Student: The target is a wax ester/triacylglycerol synthase domain-containing protein from Inhella sp., possibly just one domain of it: MARHAMSSMDAAWLHMDGPAHPAVVNGLVLTAKPLDAEALGYVLRNRLLHFDRFRQRVVEPALGLGLPQWEDVEDIDLDDHLHLLALPHTPRSTAADRERALAHLVADIASQPLPRDRPLWQAHLIDRGRSGAAFMLRYHHCIGDGLAMMNVAGALFDPAAHSLRWGPPPPLAVAPAPAPVALGVGGVALPPPGGGAGERGMGGG

The starting antibody Fv, numbered sequentially along each chain, is: VH: EVQLVESGGGLVQPGGSLRLSCAASGFDIRYAFIHWVRQSPGKGLEWVARINPALGTTRYADSVKGRFTISADTSKNTAYLQMNSLRAEDTAIYYCSRTELGNRNPLDYWGQGTLVTVSS VL: DIQMTQSPILLSASVGDRVTITCRASQDINNYLAWYQQRTNGSPRLLIYSTSKLQSGVPSRFSGSRSGTDFTLTISSLQPEDIADYYCQQYKSYPLTFGAGTKVEIK

Structure prediction before any mutation:
Amino acid sequence: MARHAMSSMDAAWLHMDGPAHPAVVNGLVLTAKPLDAEALGYVLRNRLLHFDRFRQRVVEPALGLGLPQWEDVEDIDLDDHLHLLALPHTPRSTAADRERALAHLVADIASQPLPRDRPLWQAHLIDRGRSGAAFMLRYHHCIGDGLAMMNVAGALFDPAAHSLRWGPPPPLAVAPAPAPVALGVGGVALPPPGGGAGERGMGGG
Amino acid sequence: EVQLVESGGGLVQPGGSLRLSCAASGFDIRYAFIHWVRQSPGKGLEWVARINPALGTTRYADSVKGRFTISADTSKNTAYLQMNSLRAEDTAIYYCSRTELGNRNPLDYWGQGTLVTVSS
Amino acid sequence: DIQMTQSPILLSASVGDRVTITCRASQDINNYLAWYQQRTNGSPRLLIYSTSKLQSGVPSRFSGSRSGTDFTLTISSLQPEDIADYYCQQYKSYPLTFGAGTKVEIK
């Protein structure tokens, strides 16, 4: 497996990660319509994995001697990276109840550390029923800064499409830096990394 | 309550085929990994295959790769194990089990098992 | 593949005894270890996951612990209904692998 030196800046981000200074960025996109999970998997594999850092894992040096390295991962298993969830509800759930349930679920996910034995990102597709979906992308800051991640967001989403069509697009050579994906309720890619340790409970009812 | 019910086991000659079914109730299989695990006197408990029904992605034990195919029909809430080119060493009780989605979860529910016998 | 070596193969004890079953992983599996119970003519049942966490509905006389790659299932006071086979299983990495089992019987 090929290994590449990690920059001192990226190593600083990696080693600052902790409860007081979380280095995991969480982005959330709400959609008006349900997203097809298989099509989303195709998009992640063919667009997100175009970027090297999403196909590389961090290898720490023995006994802390030297900087960490990026190691290429030959085959990314999307089962380790894309997780499907259903938003809990009851027949008596109000709109406020469903919004609170979504916020609680997102907070629980955001509080979890990313596994260090694989590339430092996760995606969650939350089924909101007739309200559509929520797509959450989590990544460690050592993968890239805000400007680099705008290029990734552009590659994942077609900024010209008002009806998001998930299907096999042509491979992207280099994605331009498009505008952030519009949220179904307004705003841009969200929020700062959550604090605290993660909890289980990501499997919806 | 969560339940898994296997069916389709039976007696088959070497080189033959069988299709096992795992009918799930009490949960939607799109939000779980579905596994097949077999148990035989010679090898004990042996993990066979896993499917993510929502993504269609699969994993197989080396002993069954190329011969067995795990699949799912989410509209029927059912997973399947197509077993081809059966050998005597495939004789076992086949259990369906699940894990929650996410990183590293245990096999939390098991079916009652279905017996597959491969004999001349 | 990660091998799980389980001992003893057979354990005979009296009602009320403290019983321990040991499982050794061939490499580090962190805390990703489960214990299953299988009664005669039954299917496996999850008892303990993440080394020491008790599954819902499992009696508190069952507990699990770890020292390095050595894992232990303890039954603090053996009951007649605990007659069964017990299996450890690692879920750190694929393929998922099981111990060979321990038969527990009342003498």

Where does it sit?

Tutor: The site combines target strand residues L82 to A86, Q122 and D127, helix residues including A37 and D79, and loop residues D77, P115, D117 and R118. I'll mark antibody residues VH or VL; the others are the target's. All structures, and all verdicts on whether binding rises, falls or holds, come from computation rather than measurement.

Student: For the first trial, how does VH F33→K + A54→H look for binding?

Tutor: Poor; predicted binding deteriorates sharply. VH F33 in CDR-H1 rests against D79, and VH A54 in CDR-H2 against L84. The variant has no reliable pose, so its contacts are unknown and neither replacement can be singled out. The starting design remains the parent.

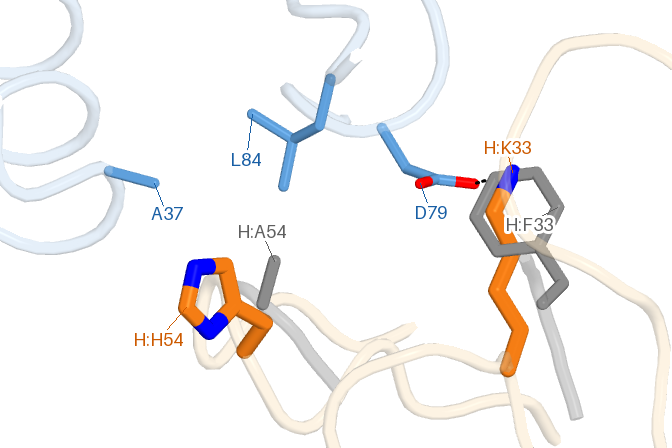
VH F33→K + A54→H near target A37, D79 and L84, with old side chains gray, new ones orange and target residues blue. Here and below, any dashes link polar atoms that lie close in one sampled model; the description keeps to bonds found in a majority of the models.

Student: Gain, loss or no change from VH G102→E, in CDR-H3?

Tutor: Essentially no predicted change. The glycine only grazes H83, whereas glutamate lies against it and the pose shifts. There seems to be room for a side chain, but this one offers no clear advantage, so the parent stays.

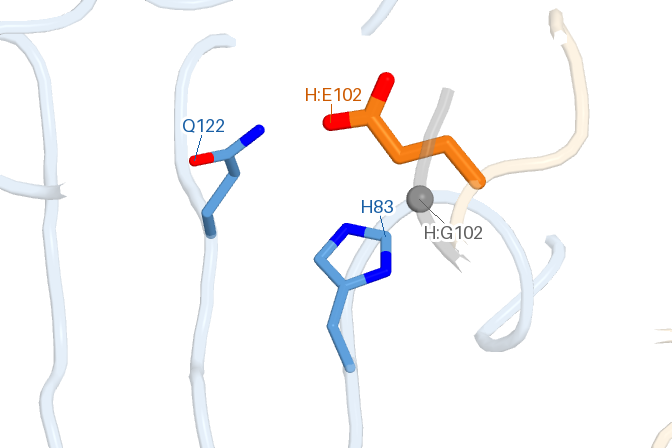
VH G102→E beside target H83 and Q122.

Student: I'm worried VH R50→N + G102→L might wreck binding. Should I be?

Tutor: Yes, binding is predicted to worsen greatly, and no convincing pose emerges. VH R50 in CDR-H2 forms a salt bridge with D79, which a short, neutral asparagine cannot do. That is a plausible cause, though the leucine replacing the glycine near H83 may contribute. Both are dropped.

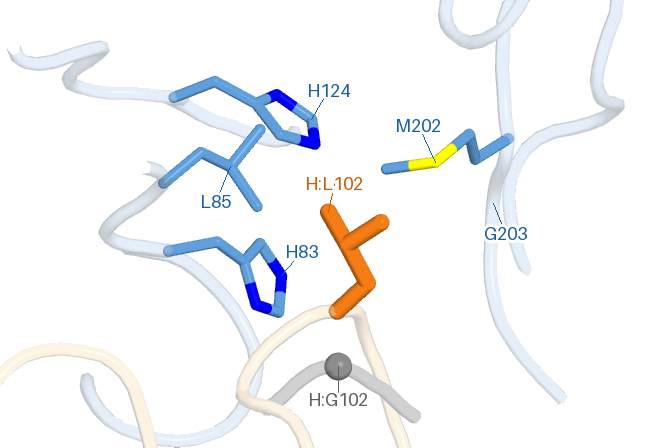
VH G102→L with target H83, L85 and H124.

Student: Before I put VH T57→I on the order sheet, does it hurt binding?

Tutor: Yes, predicted binding suffers badly, leaving no trustworthy pose. VH T57 in CDR-H2 hydrogen-bonds to D79. Isoleucine is similarly branched but bulkier and lacks the hydroxyl, so it probably crowds the carboxylate with a greasy group. Threonine stays.

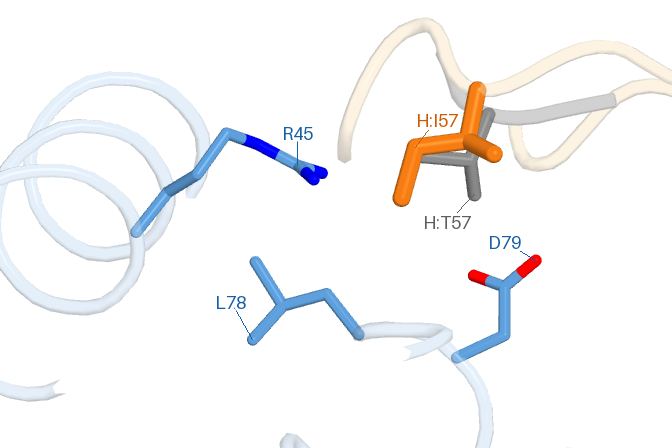
VH T57→I near target R45, L78 and D79.

Student: How does VH R50→K look?

Tutor: Promising: predicted binding improves, and this becomes the parent. Arginine both presses against D79 and forms a salt bridge with it; lysine keeps just the bridge. Its slimmer tip may fit better among the antibody residues surrounding D79, though the contacts alone don't explain the gain.

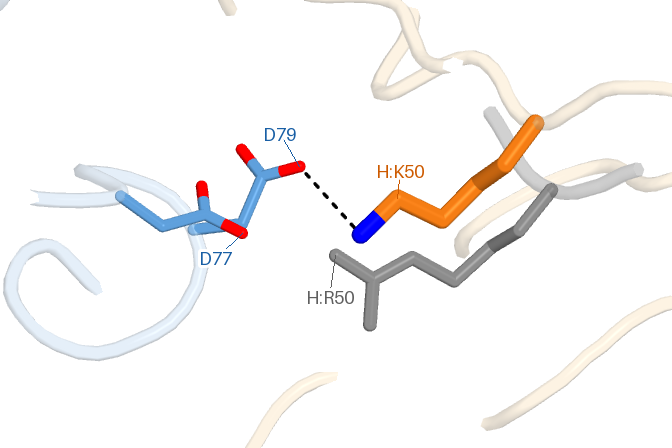
VH R50→K with target D77 and D79.

Student: Gain, loss or no change from VH Y31→N?

Tutor: A large predicted loss, with no dependable pose. VH Y31 in CDR-H1 lies across L84, L85 and A86 and hydrogen-bonds to D127. Small, polar asparagine presumably cannot cover that hydrophobic stretch as a ring does. The parent keeps tyrosine.

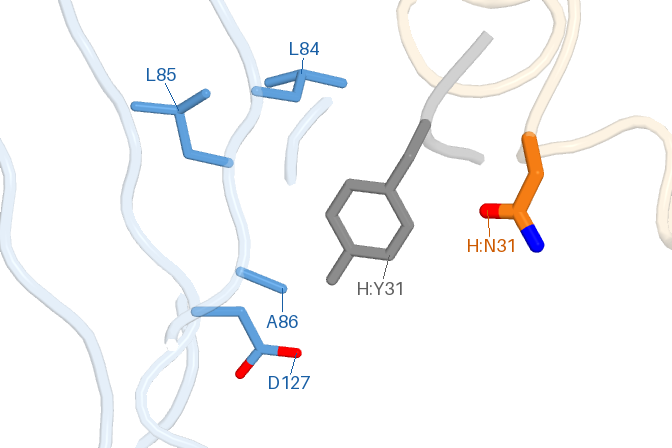
VH Y31→N by target L84, L85, A86 and D127.

Student: Should I worry about VH L101→Q + G102→K?

Tutor: No, the pair should enhance binding in the model. In CDR-H3, VH L101 simply leans on L84; glutamine contacts H83 and L84 and hydrogen-bonds to the L84 backbone. VH K102 goes beyond glycine's glancing contact, touching L85 and bonding to H83 through its own backbone. VH N103 also switches its hydrogen bond from R118 to Q122. The loop seems to suit the strand's polar groups better, but the credit can't be divided. Both enter the parent.

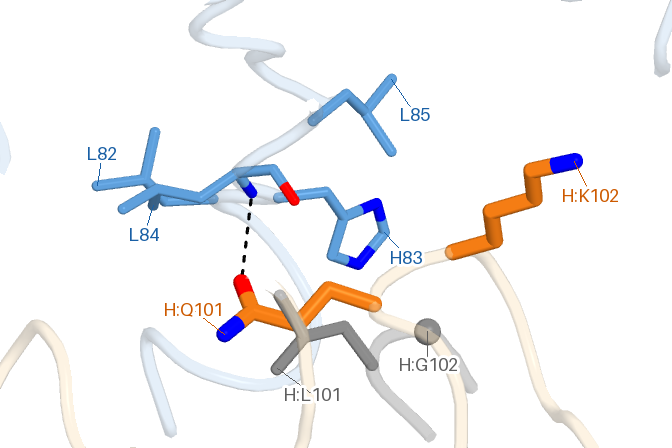
VH L101→Q + G102→K along target L82, H83, L84 and L85.

Student: Before I order VH Y31→K + K50→I, does it hurt?

Tutor: Yes, predicted binding suffers severely, and the pose is too uncertain to read. This removes both the ring over L84 to A86 and the positive charge paired with D79. Either could account for the loss, and neither replacement is kept.

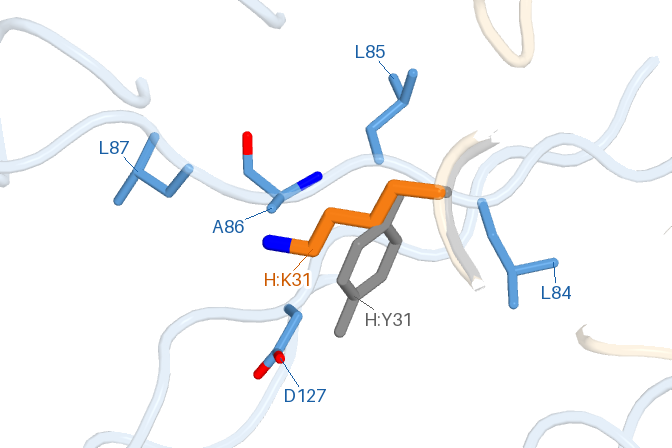
VH Y31→K, laid onto the earlier design's pose, with target L84, L85, A86 and D127.

Student: How does VH A54→W + L55→H look?

Tutor: Poor; modelled binding falls a long way. Where VH A54 touches L84, tryptophan reaches A37, G41, L82, H83, L84 and L125 and hydrogen-bonds to the A37 backbone. Meanwhile VH L55 gives up its hydrophobic contact with A37 and L82, the histidine meeting R45 and bonding to D79 instead. The bulky ring may displace its neighbour from a good seat. More contacts need not mean a better fit, and the parent stands.

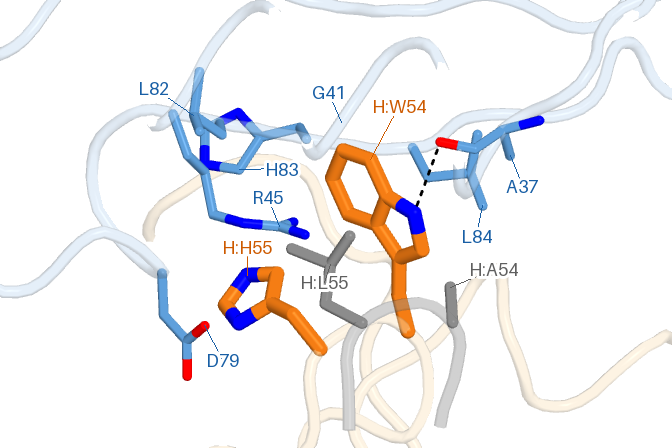
VH A54→W + L55→H among target A37, R45, D79, L82 and L84.

Student: Gain, loss or no change from VH Y31→M + Q101→F?

Tutor: A large predicted loss, so the parent is unchanged. Methionine still covers L84 to A86 but loses D127. Phenylalanine still touches H83 and L84 but cannot make glutamine's bond to the backbone. The contacts of VH A54 with L84, VH K102 with L85 and VH N103 with Q122 also disappear. Together the replacements seem to loosen the hold on the strand.

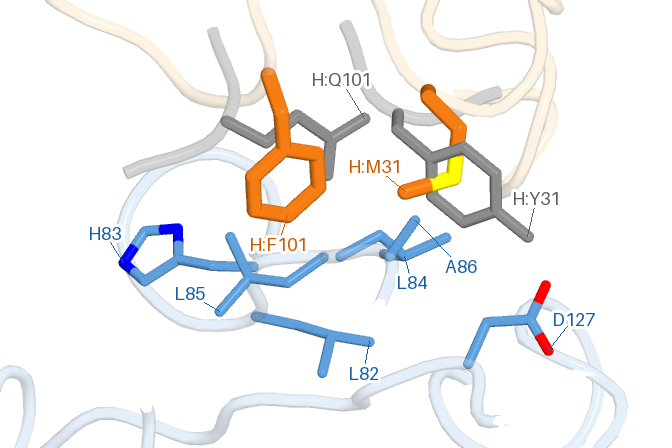
VH Y31→M + Q101→F with target H83, L84, L85, A86 and D127.

Student: I'm worried about VH F33→S + R104→V. Should I be?

Tutor: Yes, binding is predicted to be much worse. Serine hardly reaches D79, where the ring sat firmly. VH R104 in CDR-H3 has a salt bridge to D117 but lies near the like-charged R118; valine loses the bridge and only brushes R118. New contacts of VH L55 with L78 and VH R59 with D77 apparently don't compensate. We discard the pair.

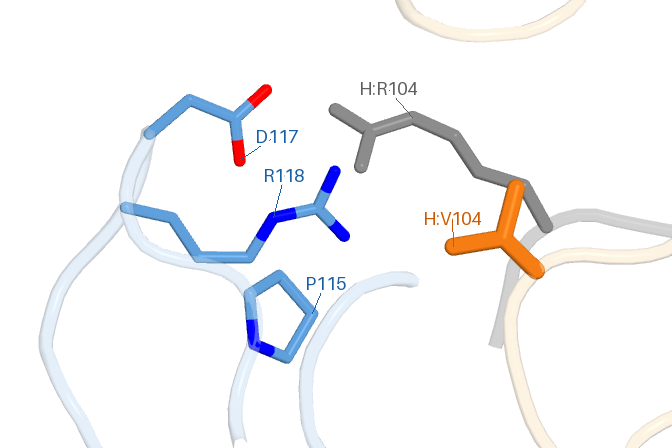
VH R104→V near target P115, D117 and R118.

Student: Before VH F33→V + R104→G goes on the order sheet, does it hurt?

Tutor: Yes, predicted binding suffers, though less than in the previous trial, and the parent stays. Valine maintains contact with D79, while glycine has no lasting target contact. VH K50 and VH R59 gain salt bridges to D77 and D75 respectively, and VL K92 meets D117, but VH K102 leaves L85. The milder loss could mean that nonpolar bulk at VH 33 matters, although VH 104 differs too.

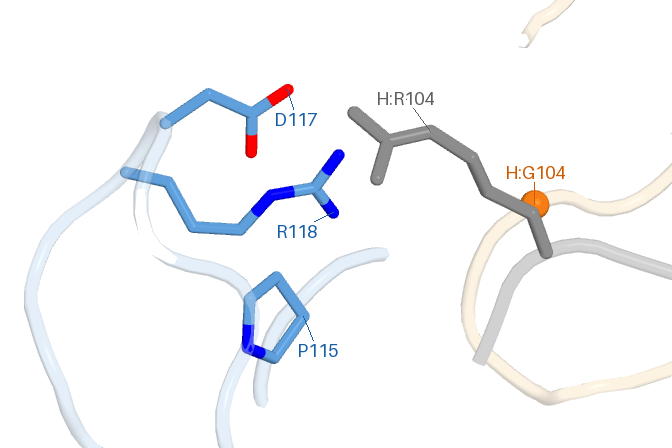
VH R104→G near target P115, D117 and R118.

Student: How does VH Y31→F look?

Tutor: Unremarkable, with predicted binding about unchanged. The pose shifts and the hydrogen bond to D127 goes, yet the ring still lies against L84, L85, A86 and D127. That suggests the ring matters more than the hydroxyl. The parent retains tyrosine.

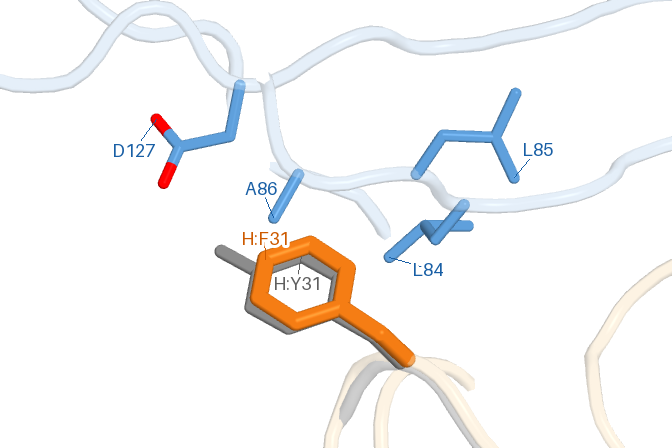
VH Y31→F against target L84, L85, A86 and D127.

Student: Gain, loss or no change from VH A54→G + R104→Q?

Tutor: No appreciable predicted change, so neither is carried forward. Glycine merely skims A37, E38 and L84, while VH L55 picks up contact with L84. Glutamine gives up the D117 bridge and just grazes R118, and VH K102 gains a salt bridge to D108. The D117 bridge looks dispensable, unless those gains mask its loss.

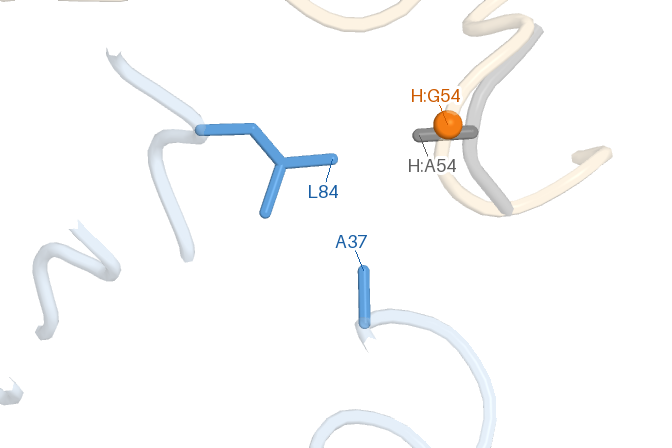
VH A54→G between target A37 and L84.

Student: Might VH Y31→F + R104→D wreck binding?

Tutor: No, it is predicted to enhance it, and the pair enters the parent. Phenylalanine keeps the ring contacts without the D127 hydrogen bond. Aspartate makes no persistent target contact, and VH K102 loses L85. Since VH Y31→F alone is neutral on the same parent, the gain points to aspartate, at least in this combination. Reversing the charge near R118 may help, but no direct contact accounts for it.

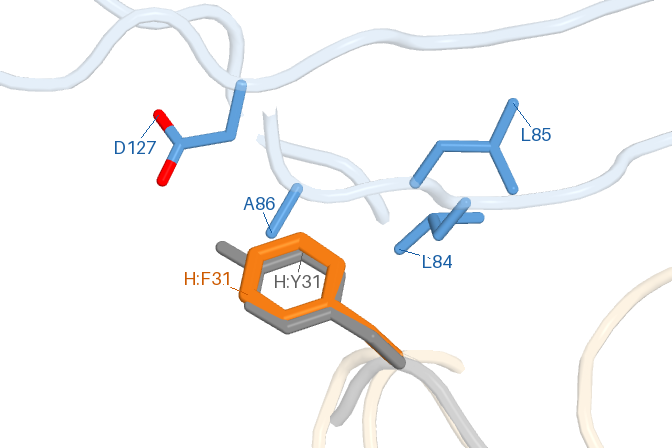
VH Y31→F beside target L84, L85, A86 and D127.

Student: Which design is best overall?

Tutor: This last one, carrying VH Y31→F + R50→K + L101→Q + G102→K + R104→D. It is predicted to bind far better than the start, with a confidently modelled interface: VH: EVQLVESGGGLVQPGGSLRLSCAASGFDIRFAFIHWVRQSPGKGLEWVAKINPALGTTRYADSVKGRFTISADTSKNTAYLQMNSLRAEDTAIYYCSRTEQKNDNPLDYWGQGTLVTVSS VL: DIQMTQSPILLSASVGDRVTITCRASQDINNYLAWYQQRTNGSPRLLIYSTSKLQSGVPSRFSGSRSGTDFTLTISSLQPEDIADYYCQQYKSYPLTFGAGTKVEIK

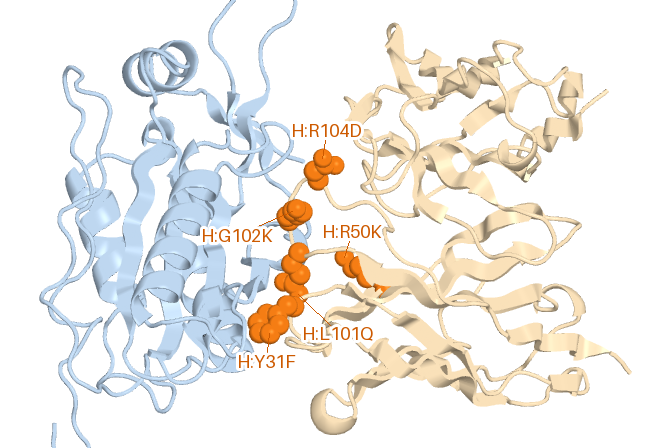
The whole final complex, with the target pale blue, the antibody pale orange and side chains that differ from the start as orange spheres.

Student: So what does this target want from a binder?

Tutor: The predictions favor surrounding D79 with a positive charge at VH 50, lysine over arginine, hydrogen bonds from VH N52 and VH T57, and the ring of VH F33. Nearby, VH R59 pairs with D77.

Along the strand, they favor an aromatic ring at VH 31 over L84 to A86, a small residue at VH 54, and VH L55 against A37 and L82. VH Q101, introduced with VH K102, bonds to the L84 backbone, while VH N103 touches P115 and bonds to Q122. Aspartate is favored over arginine at VH 104, and in the final model VL K92 supplies the salt bridge to D117.

The clearest things to avoid are a small polar residue at VH 31 and a hydrophobic replacement for the hydroxyl at VH 57. Removing the charge at VH 50, replacing the ring at VH 33 or enlarging VH 54 also accompanies predicted losses, though only in paired replacements.